Interviewer: The binder covers a largely helical surface of its target, a two-component system response regulator from an Acidobacteriota bacterium.

The target sequence is: MALMPGKAKILVIDDDDKALGIARRQLEAAGYDVITSESALKLPVIVQREKPDLVLLDVEMPALRGEHVLELSKMFDFLRNIPIVLHSAKSDEELQALVAKSSARGYIRKTANHLAFIQQIEKYVLDSTQGGA

The starting nanobody, numbered sequentially along its chain, is: QVQLQESGGGLVQAGGSLRLSCAASAATFSDLFFGWYRQAPGKERAAAAAATTDGATIAADSVKGRFTISRDNAKNTVYLQMNSLKPEDTAVYYCAAIDIGANSGLYWGQGTQVTVSS

Here is the predicted structure of the unmutated complex.
Amino acid sequence: MALMPGKAKILVIDDDDKALGIARRQLEAAGYDVITSESALKLPVIVQREKPDLVLLDVEMPALRGEHVLELSKMFDFLRNIPIVLHSAKSDEELQALVAKSSARGYIRKTANHLAFIQQIEKYVLDSTQGGA
Amino acid sequence: QVQLQESGGGLVQAGGSLRLSCAASAATFSDLFFGWYRQAPGKERAAAAAATTDGATIAADSVKGRFTISRDNAKNTVYLQMNSLKPEDTAVYYCAAIDIGANSGLYWGQGTQVTVSS
Repeated sequence: MALMPGKAKILVIDDDDKALGIARRQLEAAGYDVITSESALKLPVIVQREKPDLVLLDVEMPALRGEHVLELSKMFDFLRNIPIVLHSAKSDEELQALVAKSSARGYIRKTANHLAFIQQIEKYVLDSTQGGA
Repeated sequence: QVQLQESGGGLVQAGGSLRLSCAASAATFSDLFFGWYRQAPGKERAAAAAATTDGATIAADSVKGRFTISRDNAKNTVYLQMNSLKPEDTAVYYCAAIDIGANSGLYWGQGTQVTVSS
């Protein structure tokens, strides 16, 4: 089939309401459909229901405790191919180590400016849809 | 600290039903995220169903409509009701929990065998 006809759907998970609002506004301004959640524990429920093209997951949430929720969630058949991208203020070295130890597709630092943020989201979204891959 | 113990496994004919139980020993049972996972011979462990702390539930696409997870906070027990069982449901079934409290962690039970004969 041809190119993606509409904008991708992105699930943003962060327990900080201000962070959720900022990310939602940035992504909606770029034309994305955005779903937000304050709870990483609801990740598989929301993904099965809403079928997002990308999950942006804050790893500094106390309830996550590293990769536990990600580990259990990726064991669901409907989540196996959905890219999960970490979103964090941690250093590149720390995030690279987390990605290497997990099923995460990659990461975006919270220090990225708006243009860099949207460009990285666009890259991950394009990879996730793969087209006729 | 969370300890999980599964029970209710066994041999059942295709089309039959089983209910698995997972008893949890935790002071804050209502704060636990629970899931049922299974591992068939030679395969990776995969999710069957999960329940959030607010009562939302989910089942893997492969068992949707046939498996239902539930919890009884008064009994500190989580259940997996398995209906319309198929031979491909044969696996060791594990209960898992994430404790989201101050000492959060991932905990697994020892597993219970379910065998579905054709």

What does that surface offer?

Designer: A hydrophobic patch, including target Leu41, Val45, Leu72, Met75, Phe76 and Phe78, with charged Lys42, Arg65 and Asp77 nearby. The nanobody covers it with both its CDR loops and its framework. All structures and binding outcomes here come from computation rather than measurement.

Interviewer: Each candidate is compared with the parent sequence, the best design so far. Is the one with Phe34→Met, Thr52→Asp and Ala102→Gly worse at binding?

Designer: No, it's predicted to be better, and becomes the parent sequence. In CDR2, Asp52 keeps threonine's contact with target Leu41 and adds a salt bridge to Lys42. In CDR3, Gly102 gains a backbone hydrogen bond to target Arg65, while position 34 makes no steady contact either way. Either new bond could contribute.

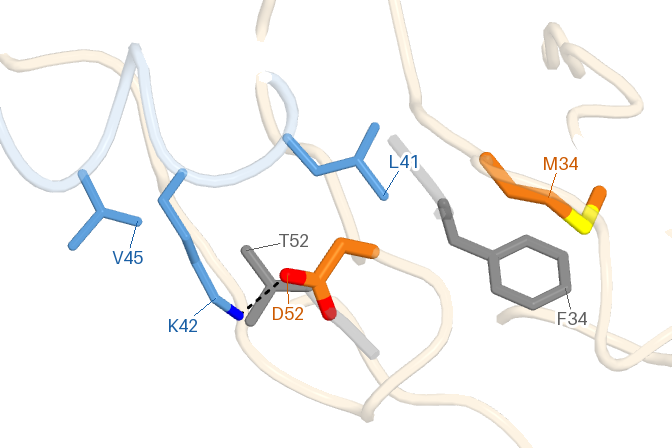
Thr52→Asp and Phe34→Met, with old side chains gray, new ones orange, and target Leu41, Lys42 and Val45 blue. These views use one predicted model apiece and draw its polar contacts as dashes; the description keeps to bonds found in a majority of the models.

Interviewer: Do Asp52→Met, Ala56→Asp and Ile58→Phe, all in CDR2, reduce affinity?

Designer: Yes, predicted affinity falls sharply. Asp56 gains a salt bridge to target Lys42, but Met52 loses one. Phe58 also lacks isoleucine's contacts with target Val45 and Gln48, so the ring may fit poorly.

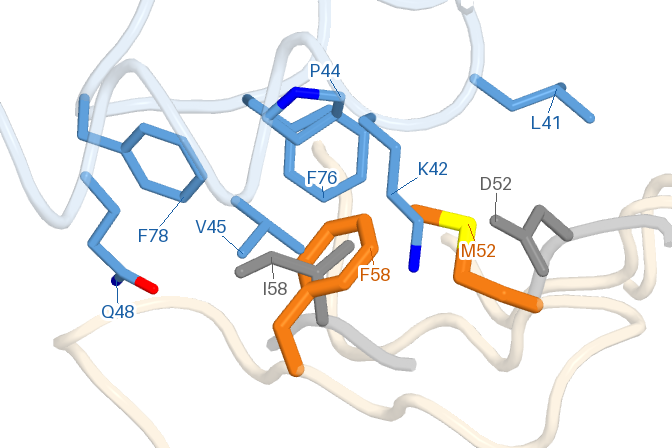
Ile58→Phe and Asp52→Met with target Lys42, Val45, Gln48 and Phe76.

Interviewer: Do Ala56→Pro and Leu106→Met tend to improve or spoil binding?

Designer: They're predicted to spoil it badly. In the parent sequence, Ala56 grazes target Lys42 and Leu106 rests against target His68 and Leu72. This candidate cannot be placed reliably, leaving the cause unclear.

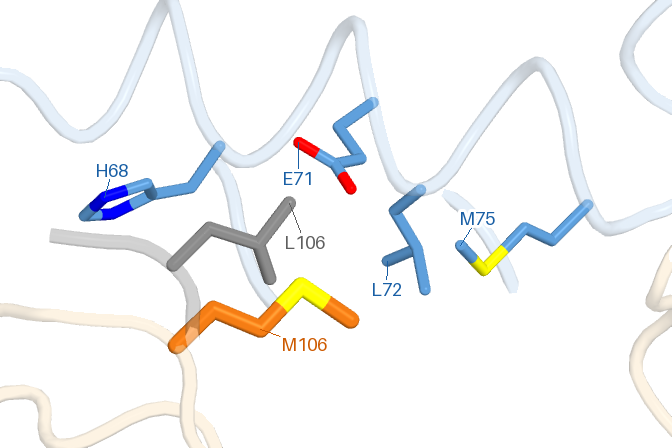
Leu106→Met with target His68, Glu71, Leu72 and Met75.

Interviewer: With Gly102→Ala, Gly105→His and Leu106→Ile in CDR3, is the binder tighter or looser?

Designer: Much looser, as modelled. Positions 105 and 106 keep their contacts, but Ala102 loses the backbone hydrogen bond to target Arg65. Glycine may allow a loop shape that alanine resists, though that substitution isn't isolated.

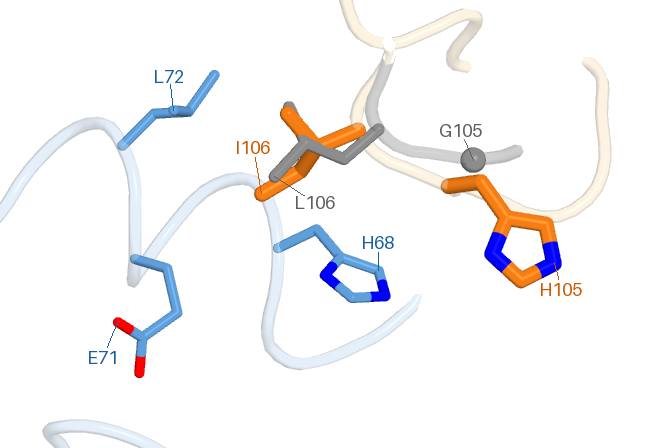
Leu106→Ile and Gly105→His with target His68, Glu71 and Leu72.

Interviewer: Would Phe33→Tyr and Asn103→Asp be worth keeping?

Designer: Yes, predicted binding improves, and both join the parent sequence. The contacts don't show why: either ring at CDR1 position 33 lies against target Leu41, and neither residue at 103 touches the target steadily.

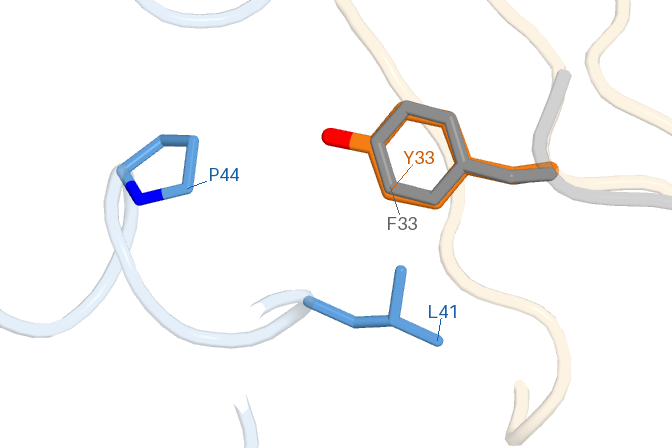
Phe33→Tyr with target Leu41 and Pro44.

Interviewer: Should I worry that Asp52→Met and Asp103→Glu might wreck binding?

Designer: Binding is predicted to worsen, yes. Position 103 still has no steady contact, whereas Met52 gives up the salt bridge to target Lys42 and only brushes Leu41. That makes position 52 the likelier cause.

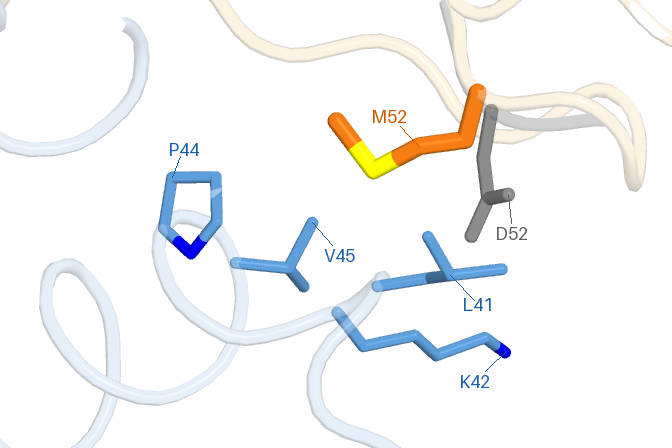
Asp52→Met with target Leu41, Lys42, Pro44 and Val45.

Interviewer: Is the candidate with Asp52→Arg and Gly105→Asp worse than the parent sequence?

Designer: Yes, far worse in the prediction, with no dependable binding arrangement. Arginine would put a positive charge beside target Lys42, plausibly turning attraction into repulsion. Asp105 also adds charge where glycine skims target His68.

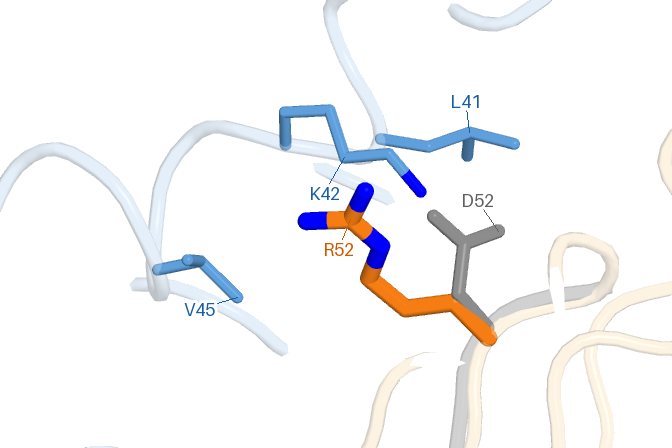
Asp52→Arg laid onto the parent's pose, with target Leu41, Lys42 and Val45.

Interviewer: Do Asp54→Leu, Ile58→Val and Ile98→Ala reduce affinity?

Designer: Yes, computed affinity drops steeply, and no convincing complex emerges. Leucine cannot replace Asp54's salt bridge to target Lys42, and alanine probably cannot fill Ile98's place against target His68, Val69 and Leu72. Val58 trims another hydrophobic side chain.

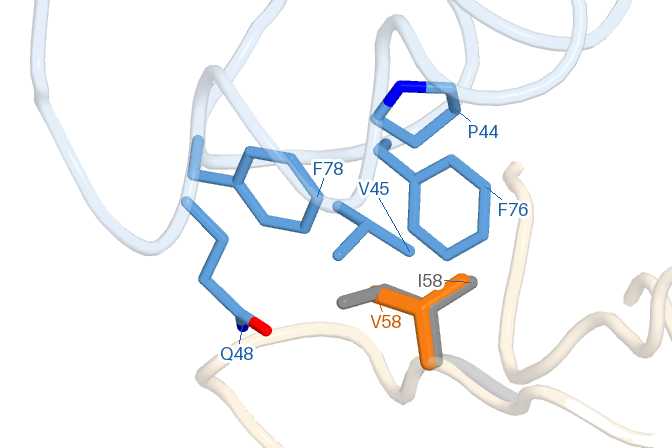
Ile58→Val laid onto the parent's pose, with target Val45, Phe76 and Phe78.

Interviewer: Do Asp31→Ser, Ala56→Asp and Ser104→Ala improve or spoil binding?

Designer: Neither, by the prediction, so the parent sequence stays. Asp56 gains a salt bridge to target Lys42, while Ala104 still touches target Arg65 but loses serine's hydrogen bond. These effects may cancel. Position 31 makes no steady contact.

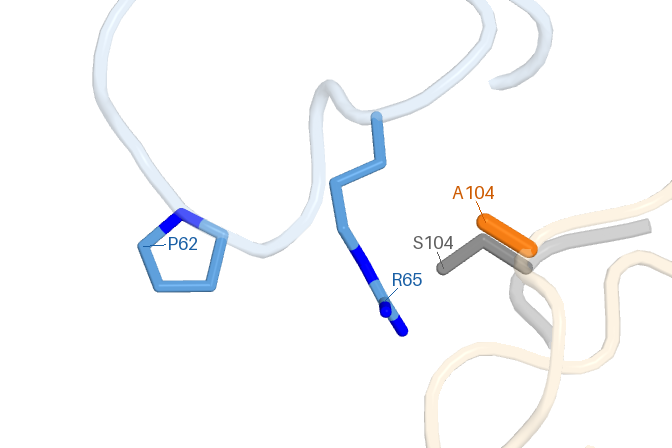
Ser104→Ala with target Pro62 and Arg65.

Interviewer: Do Tyr33→Phe, Ala50→Gly and Asp52→Lys make a tighter or looser binder?

Designer: A far looser one is predicted, and its placement is uncertain. Lys52 may repel target Lys42, and Gly50 removes the methyl group that meets target Phe76. Tyrosine's hydroxyl goes too, so the causes can't be separated.

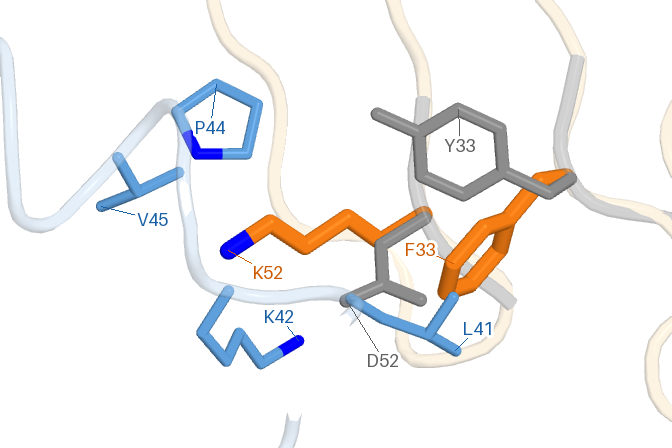
Asp52→Lys and Tyr33→Phe laid onto the parent's pose, with target Leu41 and Lys42.

Interviewer: Would Ile58→Val, Ile98→Leu and Leu106→Pro be worth adopting?

Designer: Not especially; predicted binding barely changes. Val58 and Leu98 reach the same target residues as the isoleucines, suggesting that similar aliphatic side chains suffice. Pro106 keeps target His68 but lets go of Leu72.

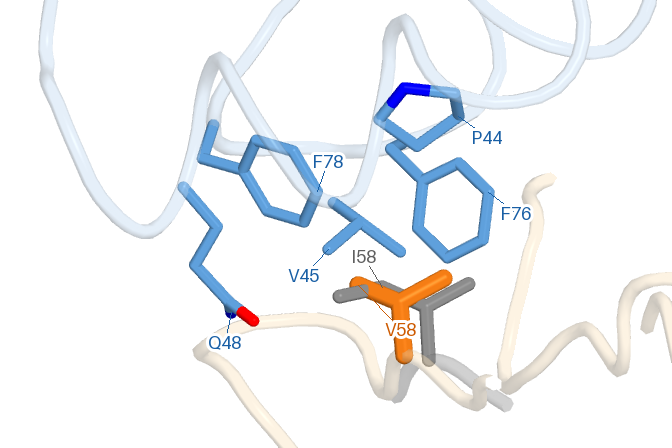
Ile58→Val with target Pro44, Val45, Gln48, Phe76 and Phe78.

Interviewer: I'm worried Ile58→Glu, Gly102→Asp and Ser104→Thr might wreck binding. Should I be?

Designer: Yes, it's predicted to worsen greatly, with no trustworthy pose. Glu58 would push a charge against target Val45, Phe76 and Phe78, which is probably costly. The other substitutions may disturb CDR3's hydrogen bonds to target Arg65.

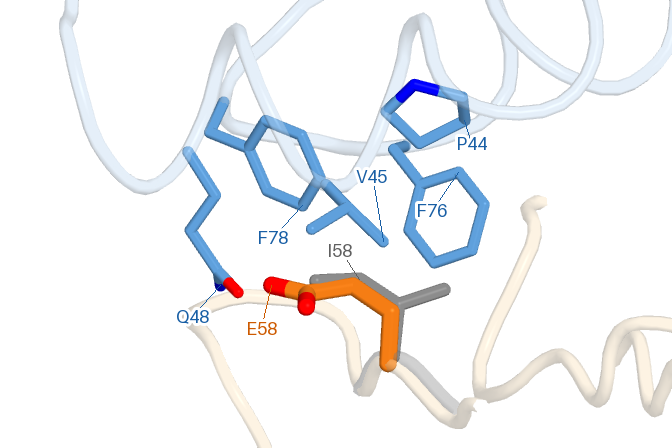
Ile58→Glu laid onto the parent's pose, with target Val45, Phe76 and Phe78.

Interviewer: Is the candidate with Thr53→Trp and Ile98→Ser worse at binding?

Designer: Yes, much worse as computed, and its position is unresolved. Small, polar serine probably forfeits Ile98's packing against target His68, Val69 and Leu72. Tryptophan might also crowd target Leu41, which Thr53 only grazes.

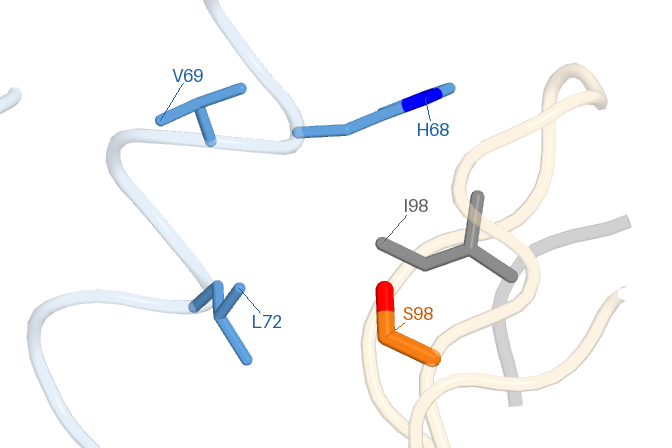
Ile98→Ser with target His68, Val69 and Leu72.

Interviewer: Do Asp31→Ser, Ile58→Val and Asp103→Asn lower affinity?

Designer: No, predicted affinity seems steady. Val58 loses target Gln48 but keeps its hydrophobic partners, which may matter more. Positions 31 and 103 have no steady contact before or after.

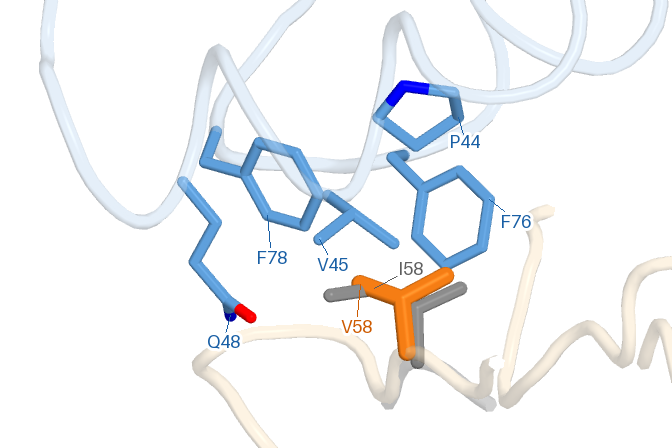
Ile58→Val with target Pro44, Val45, Gln48, Phe76 and Phe78.

Interviewer: Do Thr53→Val and Leu106→Trp tend to help or spoil binding?

Designer: They're expected to spoil it. Trp106 trades contact with target His68 for a hydrogen bond to Glu71, and Val53 slips away from target Leu41. Binder Tyr37 loses target Leu72, and binder Ala50 and Ala60 lose target Phe76, so the bulky ring may shift the interface.

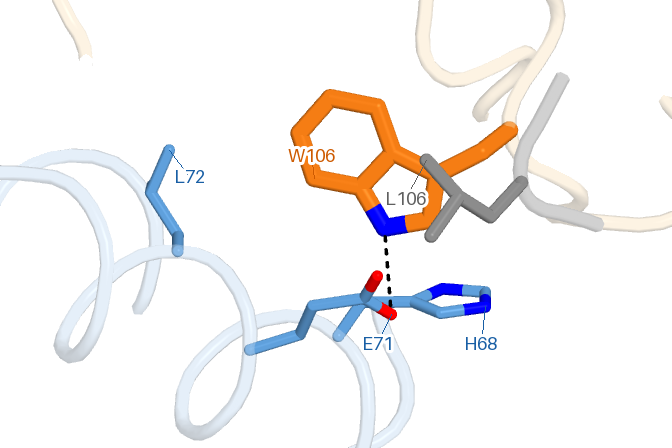
Leu106→Trp with target His68, Glu71 and Leu72.

Interviewer: With Gly101→Ala and Asp103→Asn, is binding tighter or looser?

Designer: Neither; modelled affinity is about that of the parent sequence. Position 101 still lacks a steady contact, and Asn103 merely brushes target Arg65. The charge at 103 again looks dispensable.

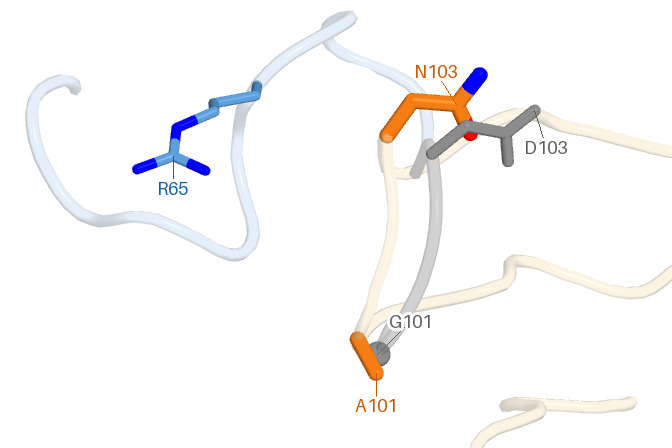
Asp103→Asn and Gly101→Ala with target Arg65.

Interviewer: Would Ser104→Pro and Leu106→Phe be worth keeping?

Designer: No, predicted binding declines sharply. Pro104 loses serine's hydrogen bond and packing with target Arg65, and Phe106 loses target Leu72. Other candidates tolerate losing that bond or the Leu72 contact, so the combination, or a reshaped loop, may be responsible.

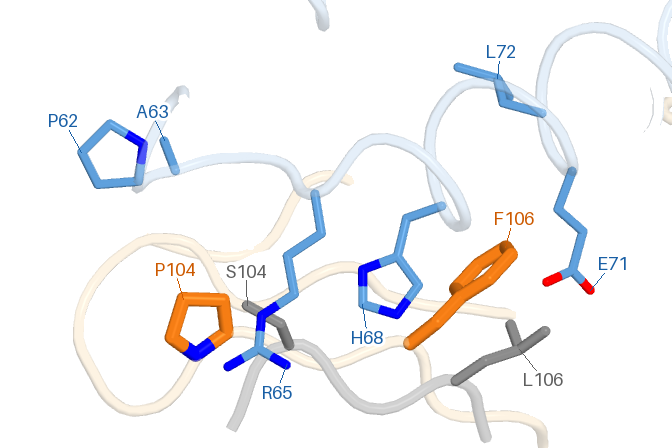
Leu106→Phe and Ser104→Pro with target Arg65, His68 and Leu72.

Interviewer: Should I worry that Ile100→Leu and Ser104→Gln might wreck binding?

Designer: No, they seem to leave predicted binding alone. Leu100 meets target Leu41 as isoleucine does. Gln104 only skims target Arg65 and its neighbours, again suggesting that serine's hydrogen bond isn't essential.

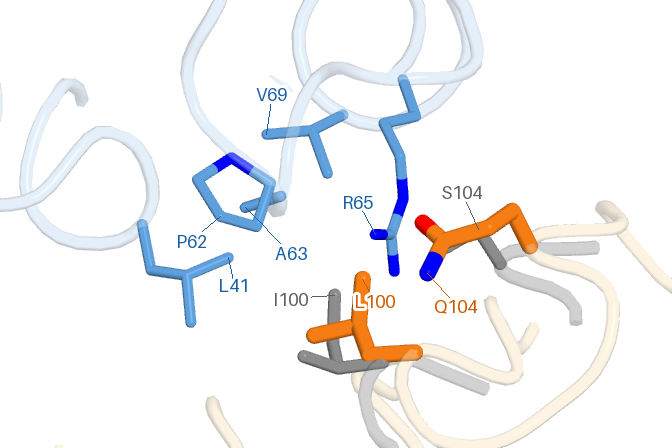
Ser104→Gln and Ile100→Leu with target Leu41, Pro62 and Arg65.

Interviewer: Which design comes out best overall?

Designer: The one carrying Phe33→Tyr, Phe34→Met, Thr52→Asp, Ala102→Gly and Asn103→Asp. It is predicted to bind far better than the starting nanobody, with a confidently modelled interface.

Its sequence is: QVQLQESGGGLVQAGGSLRLSCAASAATFSDLYMGWYRQAPGKERAAAAAADTDGATIAADSVKGRFTISRDNAKNTVYLQMNSLKPEDTAVYYCAAIDIGGDSGLYWGQGTQVTVSS

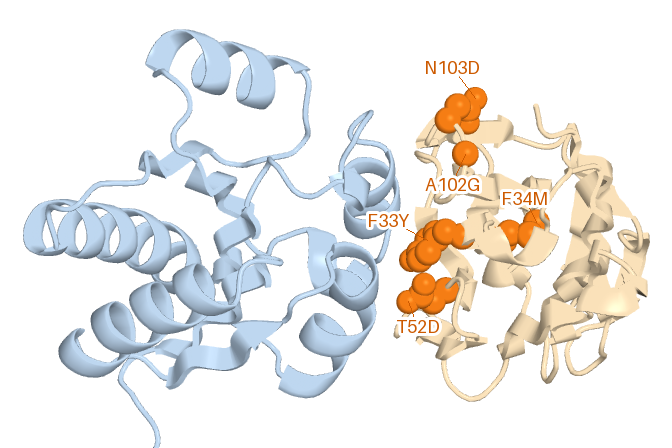
The whole final complex, with the target pale blue, the binder pale orange and the substituted side chains as orange spheres.

Interviewer: What does this target want from a binder?

Designer: The predictions favor hydrophobic packing with acidic residues beside it. Binder position 58 suits isoleucine or valine against target Phe76 and Phe78, and position 98 suits isoleucine or leucine against target Val69 and Leu72. Binder Tyr33 and Ile100 cover target Leu41, while aspartates at 52 and 54 pair with target Lys42. In CDR3, glycine at 102 is favored for its backbone bond to target Arg65, and leucine at 106 fits target His68 and Leu72.

The framework contributes too, though it is never varied. Binder Tyr37, Ala47 and Trp108 cover the patch around target Leu72 and Met75, and binder Asp61 and Ser62 hydrogen-bond to target Asp77.

Because substitutions always come in groups, each preference is an inference. With that caution, the predictions argue against methionine or a positive charge at 52, an aromatic or acidic residue at 58, small side chains at 98, replacing glycine at 102, and aromatic rings at 106.